Target, a DUF1878 domain-containing protein from Bacillaceae: MKSEQLNKIIEKVVEGIYKDYPEILERFGERGKQKCFEDNEHHFRHLETALNMNNNQFFIDYALWLNNVLTSRGMKTEHLIDNFKRIDQVLLAETDFCNKESYQSMLSEAIEELYNIELI

Starting nanobody, numbered sequentially along the chain: QVQLQESGGGLVQAGGSLRVSCAASGRDYHILIMAWFRQAPGKEREFLAAMRGSGRTEYGDSVRGRFTISRDYAKNSVDLQLDGLRPEDTAVYYCAAAEVPIRASALDRYDYWGQGTQVTVSS

Backbone model:
Amino acid sequence: MKSEQLNKIIEKVVEGIYKDYPEILERFGERGKQKCFEDNEHHFRHLETALNMNNNQFFIDYALWLNNVLTSRGMKTEHLIDNFKRIDQVLLAETDFCNKESYQSMLSEAIEELYNIELI
Amino acid sequence: QVQLQESGGGLVQAGGSLRVSCAASGRDYHILIMAWFRQAPGKEREFLAAMRGSGRTEYGDSVRGRFTISRDYAKNSVDLQLDGLRPEDTAVYYCAAAEVPIRASALDRYDYWGQGTQVTVSS
């Protein structure tokens, strides 16, 4: 995956989150926006690692762990679900992104598992 | 908002095959499940098959082994291959979708429906 393409994708994701949830900027400030970018870098690194290992569970475990961390800091699981949905939407628009279908499959599985936590 | 468009229906002889396709369009949506249902005149809609975003599939009992659901990434569609068609398979075939996890057969839980495509199987 090319670093420049990845950065542009992550910028679109973060921009979309803050456009739709401006209260997150008020609650967590500009430092929160930078952390959102860094978290998305981590999401893509874990997706790539899971793909290279041929082990989708690696990404699922990461998502569940991250949800525990984020909710302990006052965020809701639905914010993480929204983040993953936005990654999927941005990837759908990318014509030349390698392994897009595998990334989207892992994202969809993680989102489903996160919804299951909400029900429990 | 999501719009679903079915295609591929038509008239076919008994024992024949058809492929029906469902394309989703719109903005700001994320579909977690797409499913195929059918409705014959005077009957309730019947669950046929579902494809989850993960790639996992589920089938209704009446069509297991004859119908195959798949995703066509080139066409960005979810397709249902109808094999071994019989006159009792004559129905309008509907595509449905949801953005949250639901049971595949839960007819009342799907938020988006296509307009349907007619499949007619002659003797």

All structures here are models, and the binding effects estimated from them have not been tested by experiment.

## Candidate 1

H30Q is predicted to bind more weakly than the starting design. The swap replaces a histidine ring in the binder's CDR1 with a flexible amide. Neither version settles into a reliable pose, so contacts cannot explain the difference. The starting sequence remains the working design.

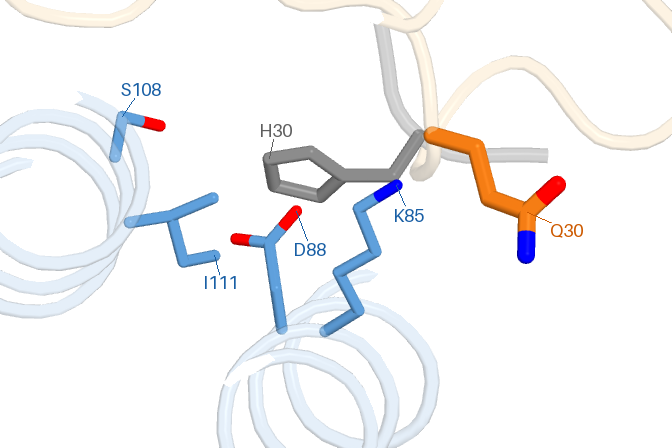
H30Q beside target Lys85, Asp88, Ser108 and Ile111, with the old side chain gray, the new one orange and the target's residues blue. These views use one predicted model apiece and draw its polar contacts as dashes; some don't hold up in repeat predictions, and the text doesn't count them.

## Candidate 2

Y29L + L32P also gives weaker predicted binding. CDR1 loses an aromatic ring and gains a proline, which restricts the backbone. With the binder's placement still uncertain, no cause can be assigned, and both swaps are dropped.

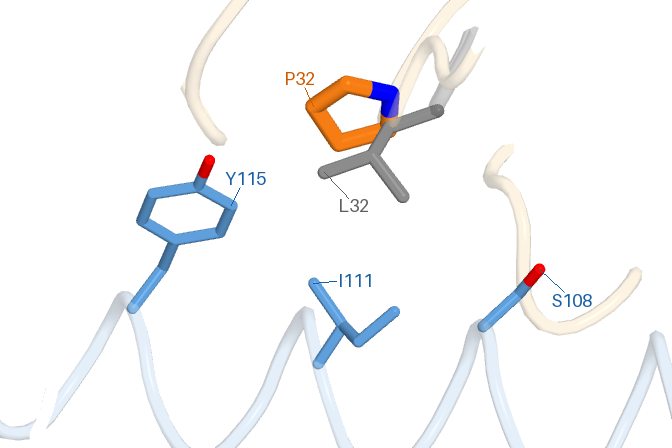
L32P with target Ser108, Ile111 and Tyr115.

## Candidate 3

With G53S + S54Y in CDR2, the binder is expected to bind more weakly. Both side chains grow, but no dependable pose emerges to show whether the bulk matters. The working design is unchanged.

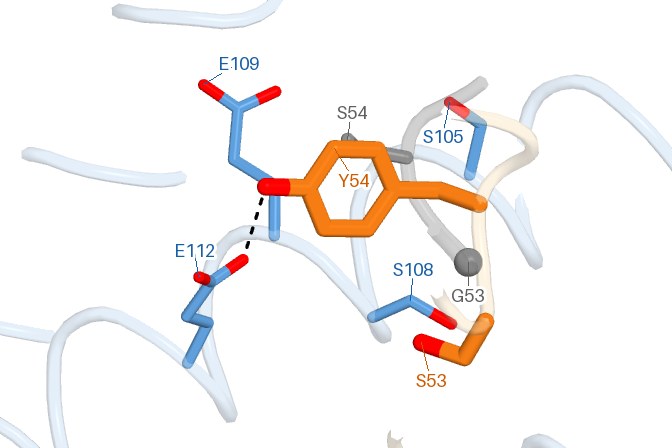
G53S + S54Y with target Ser105, Ser108, Glu109 and Glu112.

## Candidate 4

Y29F + R52G weakens predicted binding. It removes a hydroxyl from CDR1 and a long, charged side chain from CDR2. The models again leave the interface unresolved, and the pair is set aside.

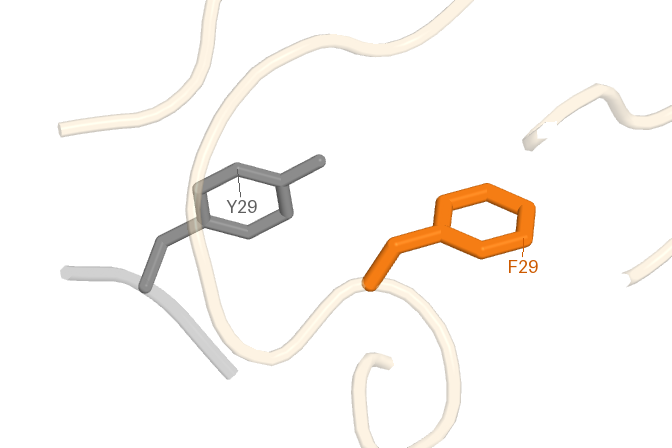
Y29F, with the old binder laid onto the new pose and no target residue near enough to draw.

## Candidate 5

H30Y + R52H is predicted to bind more tightly and becomes the working design. A defined pose now appears. The binder's Tyr30 rests against target Lys85, Asp88 and Ile111 and hydrogen-bonds to Ser108, while its His52 only grazes target Glu112.

Tyrosine suits such a mixed surface, since its ring can cover nonpolar atoms while its hydroxyl meets a polar partner. The swaps arrive together, however, so neither can take the credit alone.

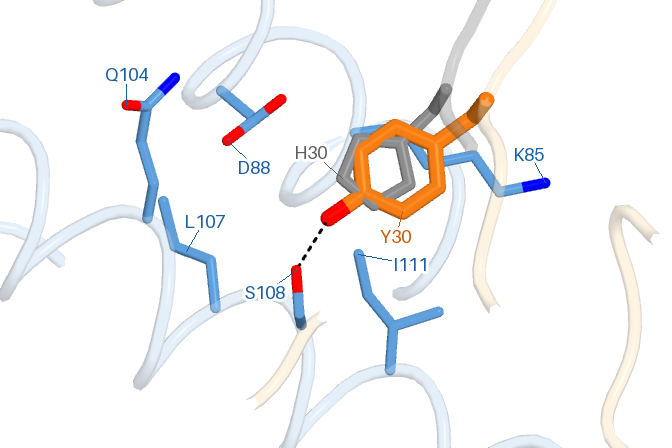
H30Y among target Lys85, Asp88, Gln104, Leu107, Ser108 and Ile111.

## Candidate 6

For M34R + R56K, the prediction is tighter binding, and both swaps are carried forward. Binder position 34, in CDR1, has no lasting target contact as either methionine or arginine. In CDR2, Arg56 had a salt bridge to target Glu112, whereas Lys56 holds no stable contact. These changes do not explain the gain, though they suggest that this bridge is dispensable.

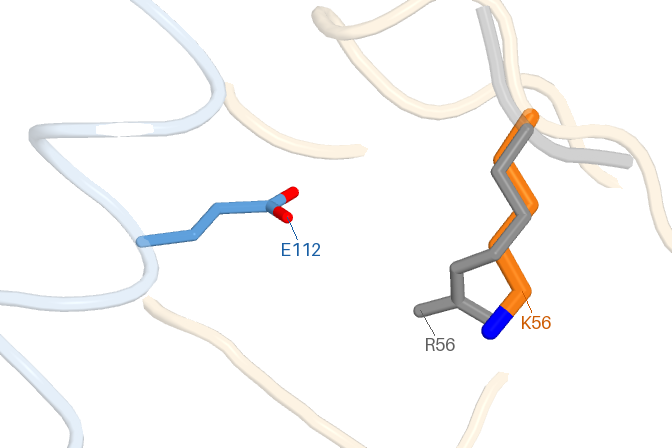
R56K with target Glu112.

## Candidate 7

Y29N + Y30Q is predicted to bind much more weakly and is not kept. In the working design, the backbone of binder Tyr29 hydrogen-bonds to target Gln89. Binder Tyr30 lies against target Lys85, Asp88 and Ile111, with hydrogen bonds to Asp88 and Ser108.

With amides replacing both rings, the pose becomes uncertain. Lost aromatic packing is a plausible cause, but the two swaps cannot be separated.

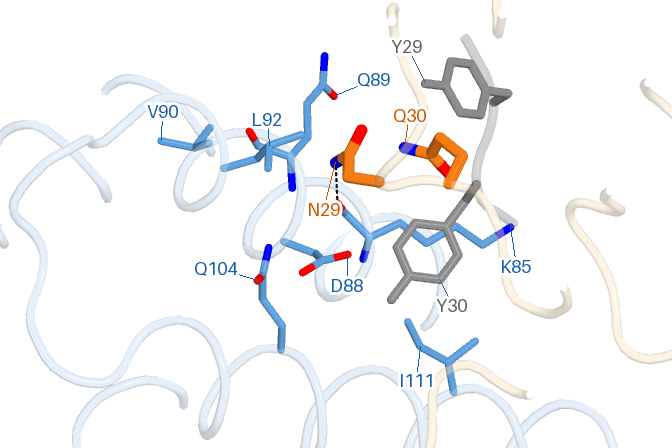
Y29N + Y30Q with target Lys85, Asp88, Gln89, Val90, Leu92, Gln104 and Ile111.

## Candidate 8

Predicted binding is far weaker for Y30Q + G53E, leaving the working design as it was. The binder again gives up the Tyr30 ring and loses its defined pose. Its Gly53, which only brushed target Ser105 and Ser108, becomes an acid in the neighborhood of target Asp88. Lost packing, charge repulsion or both could be responsible.

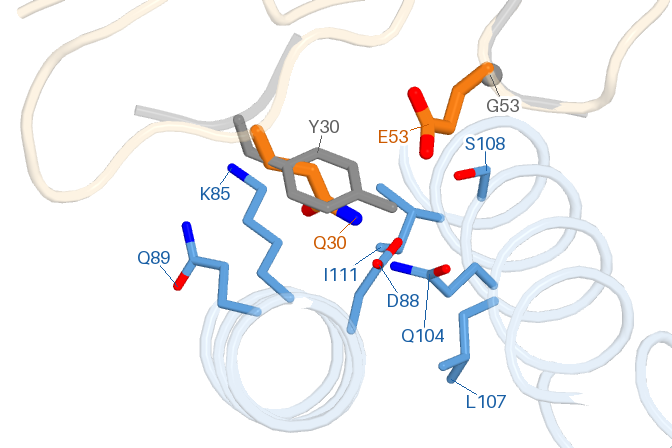
Y30Q + G53E laid onto the earlier pose, with target Lys85, Asp88, Gln89, Gln104, Leu107, Ser108 and Ile111.

## Candidate 9

G53R is predicted to bind much more tightly and becomes the working design. Where glycine hardly reached the target, the binder's Arg53 forms a salt bridge with target Asp88 and lies along Gln104 and Ser108. Arginine appears to supply both the length to cover this surface and a charge complementary to the acid.

Other binder residues adjust too. Tyr30 loses its hydrogen bond to target Ser108 but gains packing against Gln89. The Ser54 backbone now hydrogen-bonds to target Ser108, and framework Tyr73 to target Gln104. The benefit of this single swap may therefore extend across the interface.

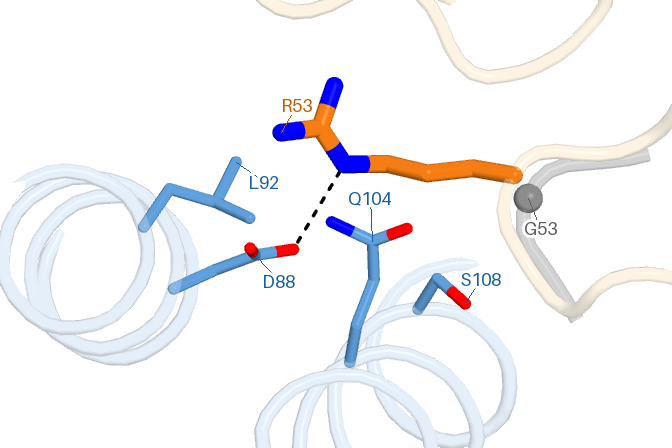
G53R with target Asp88, Leu92, Gln104 and Ser108.

## Candidate 10

R53M + P101R is expected to bind far more weakly and is discarded. Methionine is long but cannot reproduce the salt bridge from binder Arg53 to target Asp88. In CDR3, a flexible, charged side chain replaces Pro101, whose ring sat against target Glu112 and Tyr115. No reliable pose remains, and either swap could account for that.

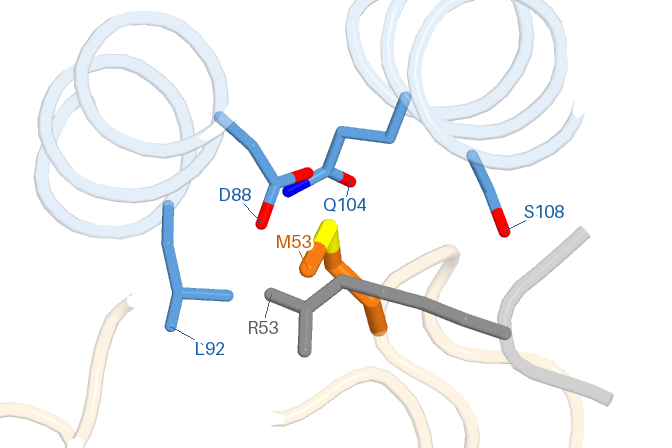
R53M with target Asp88, Leu92, Gln104 and Ser108.

## Candidate 11

R53Q binds more weakly in the prediction, so arginine stays. The binder's Gln53 preserves the packing against target Gln104 and Ser108, but offers Asp88 a neutral hydrogen bond in place of the salt bridge. With the same partners engaged, the decline suggests that the positive charge itself matters.

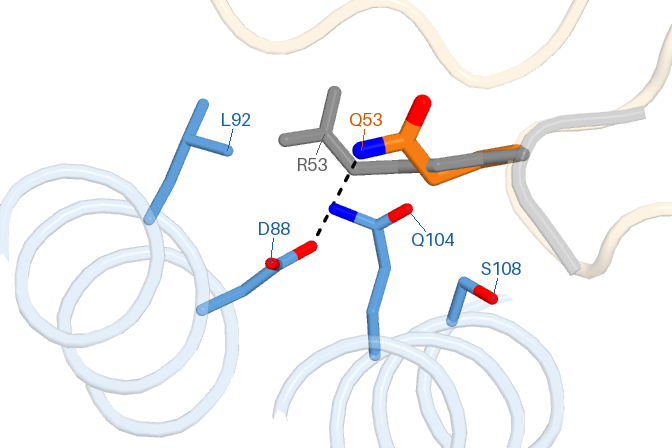
R53Q with target Asp88, Leu92, Gln104 and Ser108.

## Candidate 12

With R53S, predicted binding is much weaker, and the swap is dropped. The binder's Ser53 makes only a backbone hydrogen bond to target Ser108, giving up the Asp88 bridge and the packing along Gln104 and Ser108. The loss exceeds that seen with glutamine, which suggests that reach counts as well as charge.

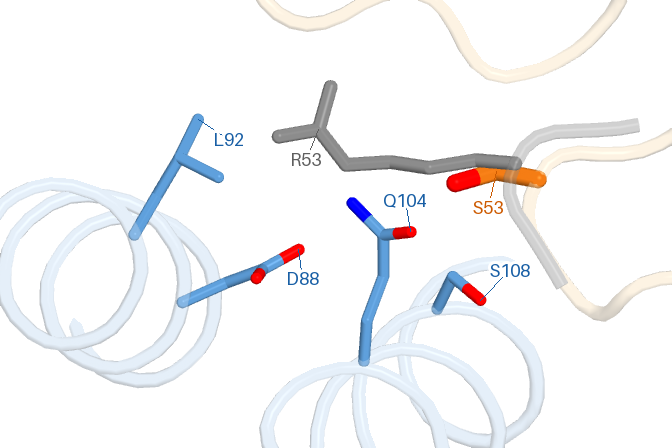
R53S with target Asp88, Leu92, Gln104 and Ser108.

## Candidate 13

S54R is predicted to bind far more weakly and is not retained. The binder's Ser54 sits against target Glu109, close enough to the helix for its backbone to hydrogen-bond to Ser105 and Ser108. Arginine might seem a natural partner for the glutamate, yet the pose becomes unreliable. A long side chain probably does not fit where the loop approaches so closely.

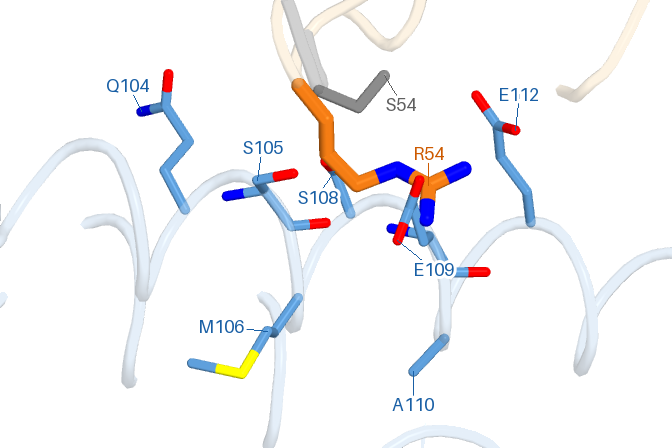
S54R laid onto the earlier pose, with target Gln104, Ser105, Met106, Ser108, Glu109, Ala110 and Glu112.

## Candidate 14

Much weaker binding is also predicted for S54R + P101K, so the working design stands. Lysine replaces the binder's proline next to target Glu112 and Tyr115, and again no clear pose is found. Since S54R alone already causes a large loss, this says little about lysine except that it does not rescue the design.

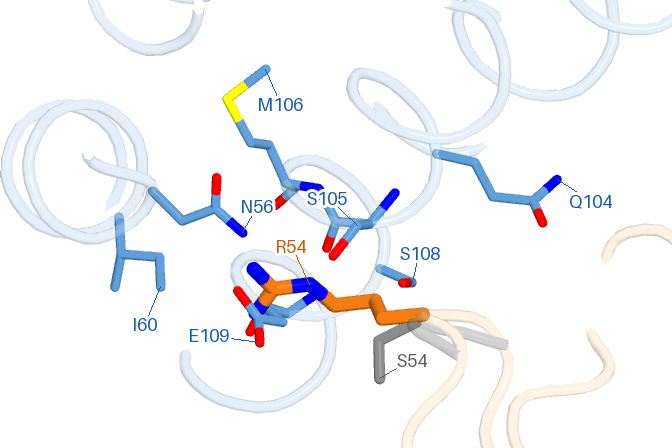
S54R laid onto the earlier pose, with target Asn56, Ile60, Gln104, Ser105, Met106, Ser108 and Glu109.

## Candidate 15

S54D + E99D sharply weakens predicted binding and is not adopted. Aspartate is larger than the binder's Ser54 and brings a negative charge toward target Glu109. The other swap shortens Glu99 in CDR3, which made only glancing contact with target Tyr115. The defined pose is lost, possibly through crowding or repulsion at position 54, though E99D may contribute.

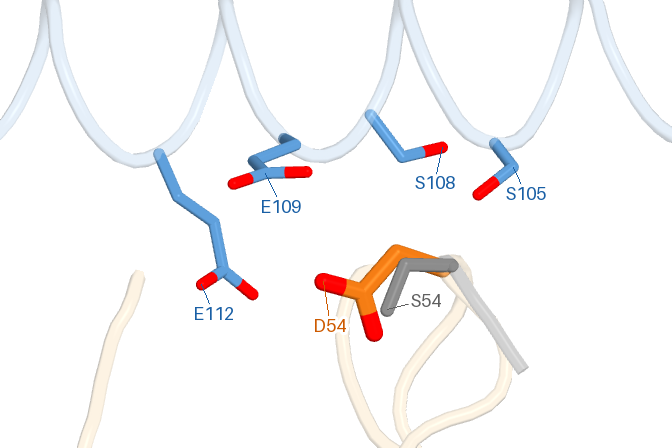
S54D with target Ser105, Ser108, Glu109 and Glu112.

## What the predictions favor

Candidate 9 is the best design overall. It carries H30Y + M34R + R52H + G53R + R56K, has a confidently modeled interface, and is predicted to bind much more tightly than the start.

Final sequence: QVQLQESGGGLVQAGGSLRVSCAASGRDYYILIRAWFRQAPGKEREFLAAMHRSGKTEYGDSVRGRFTISRDYAKNSVDLQLDGLRPEDTAVYYCAAAEVPIRASALDRYDYWGQGTQVTVSS

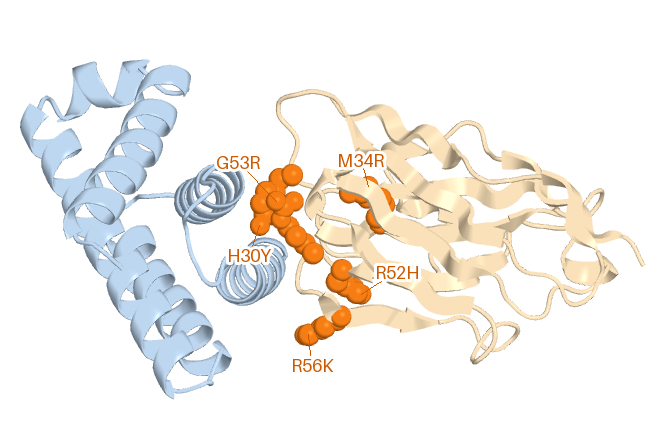
The final complex, with the target pale blue, the binder pale orange and side chains that differ from the start as orange spheres.

The predictions favor a binder that covers the target's helical surface around Asp88 and from Gln104 to Tyr115. The clearest preference is for a long, positive side chain at binder position 53, reaching Asp88 while lying along Gln104 and Ser108. Beside it, position 54 appears to need a small residue such as serine, letting the backbone meet target Ser105 and Ser108.

At binder position 30, tyrosine is favored, covering target Lys85, Asp88, Gln89 and Ile111 and hydrogen-bonding to Asp88, although it was never introduced on its own. Binder Leu32, Val100 and Pro101 provide nonpolar packing around target Tyr115, with Leu32 also reaching Ile111. At the edges, the binder's Tyr29 backbone bonds to target Gln89, and its Tyr73 meets Glu101 and Gln104. These supporting roles rest mainly on the modeled contacts.

The models argue against shortening or neutralizing binder Arg53 and against bulk at position 54. Less certainly, because the evidence comes from paired swaps, they disfavor removing the Tyr30 ring, placing acids at 53 or 54, and replacing Pro101 with a basic residue. A nearby target acid is not enough to justify a positive charge: arginine is favored at 53, where it reaches Asp88, but disfavored one position along, next to Glu109.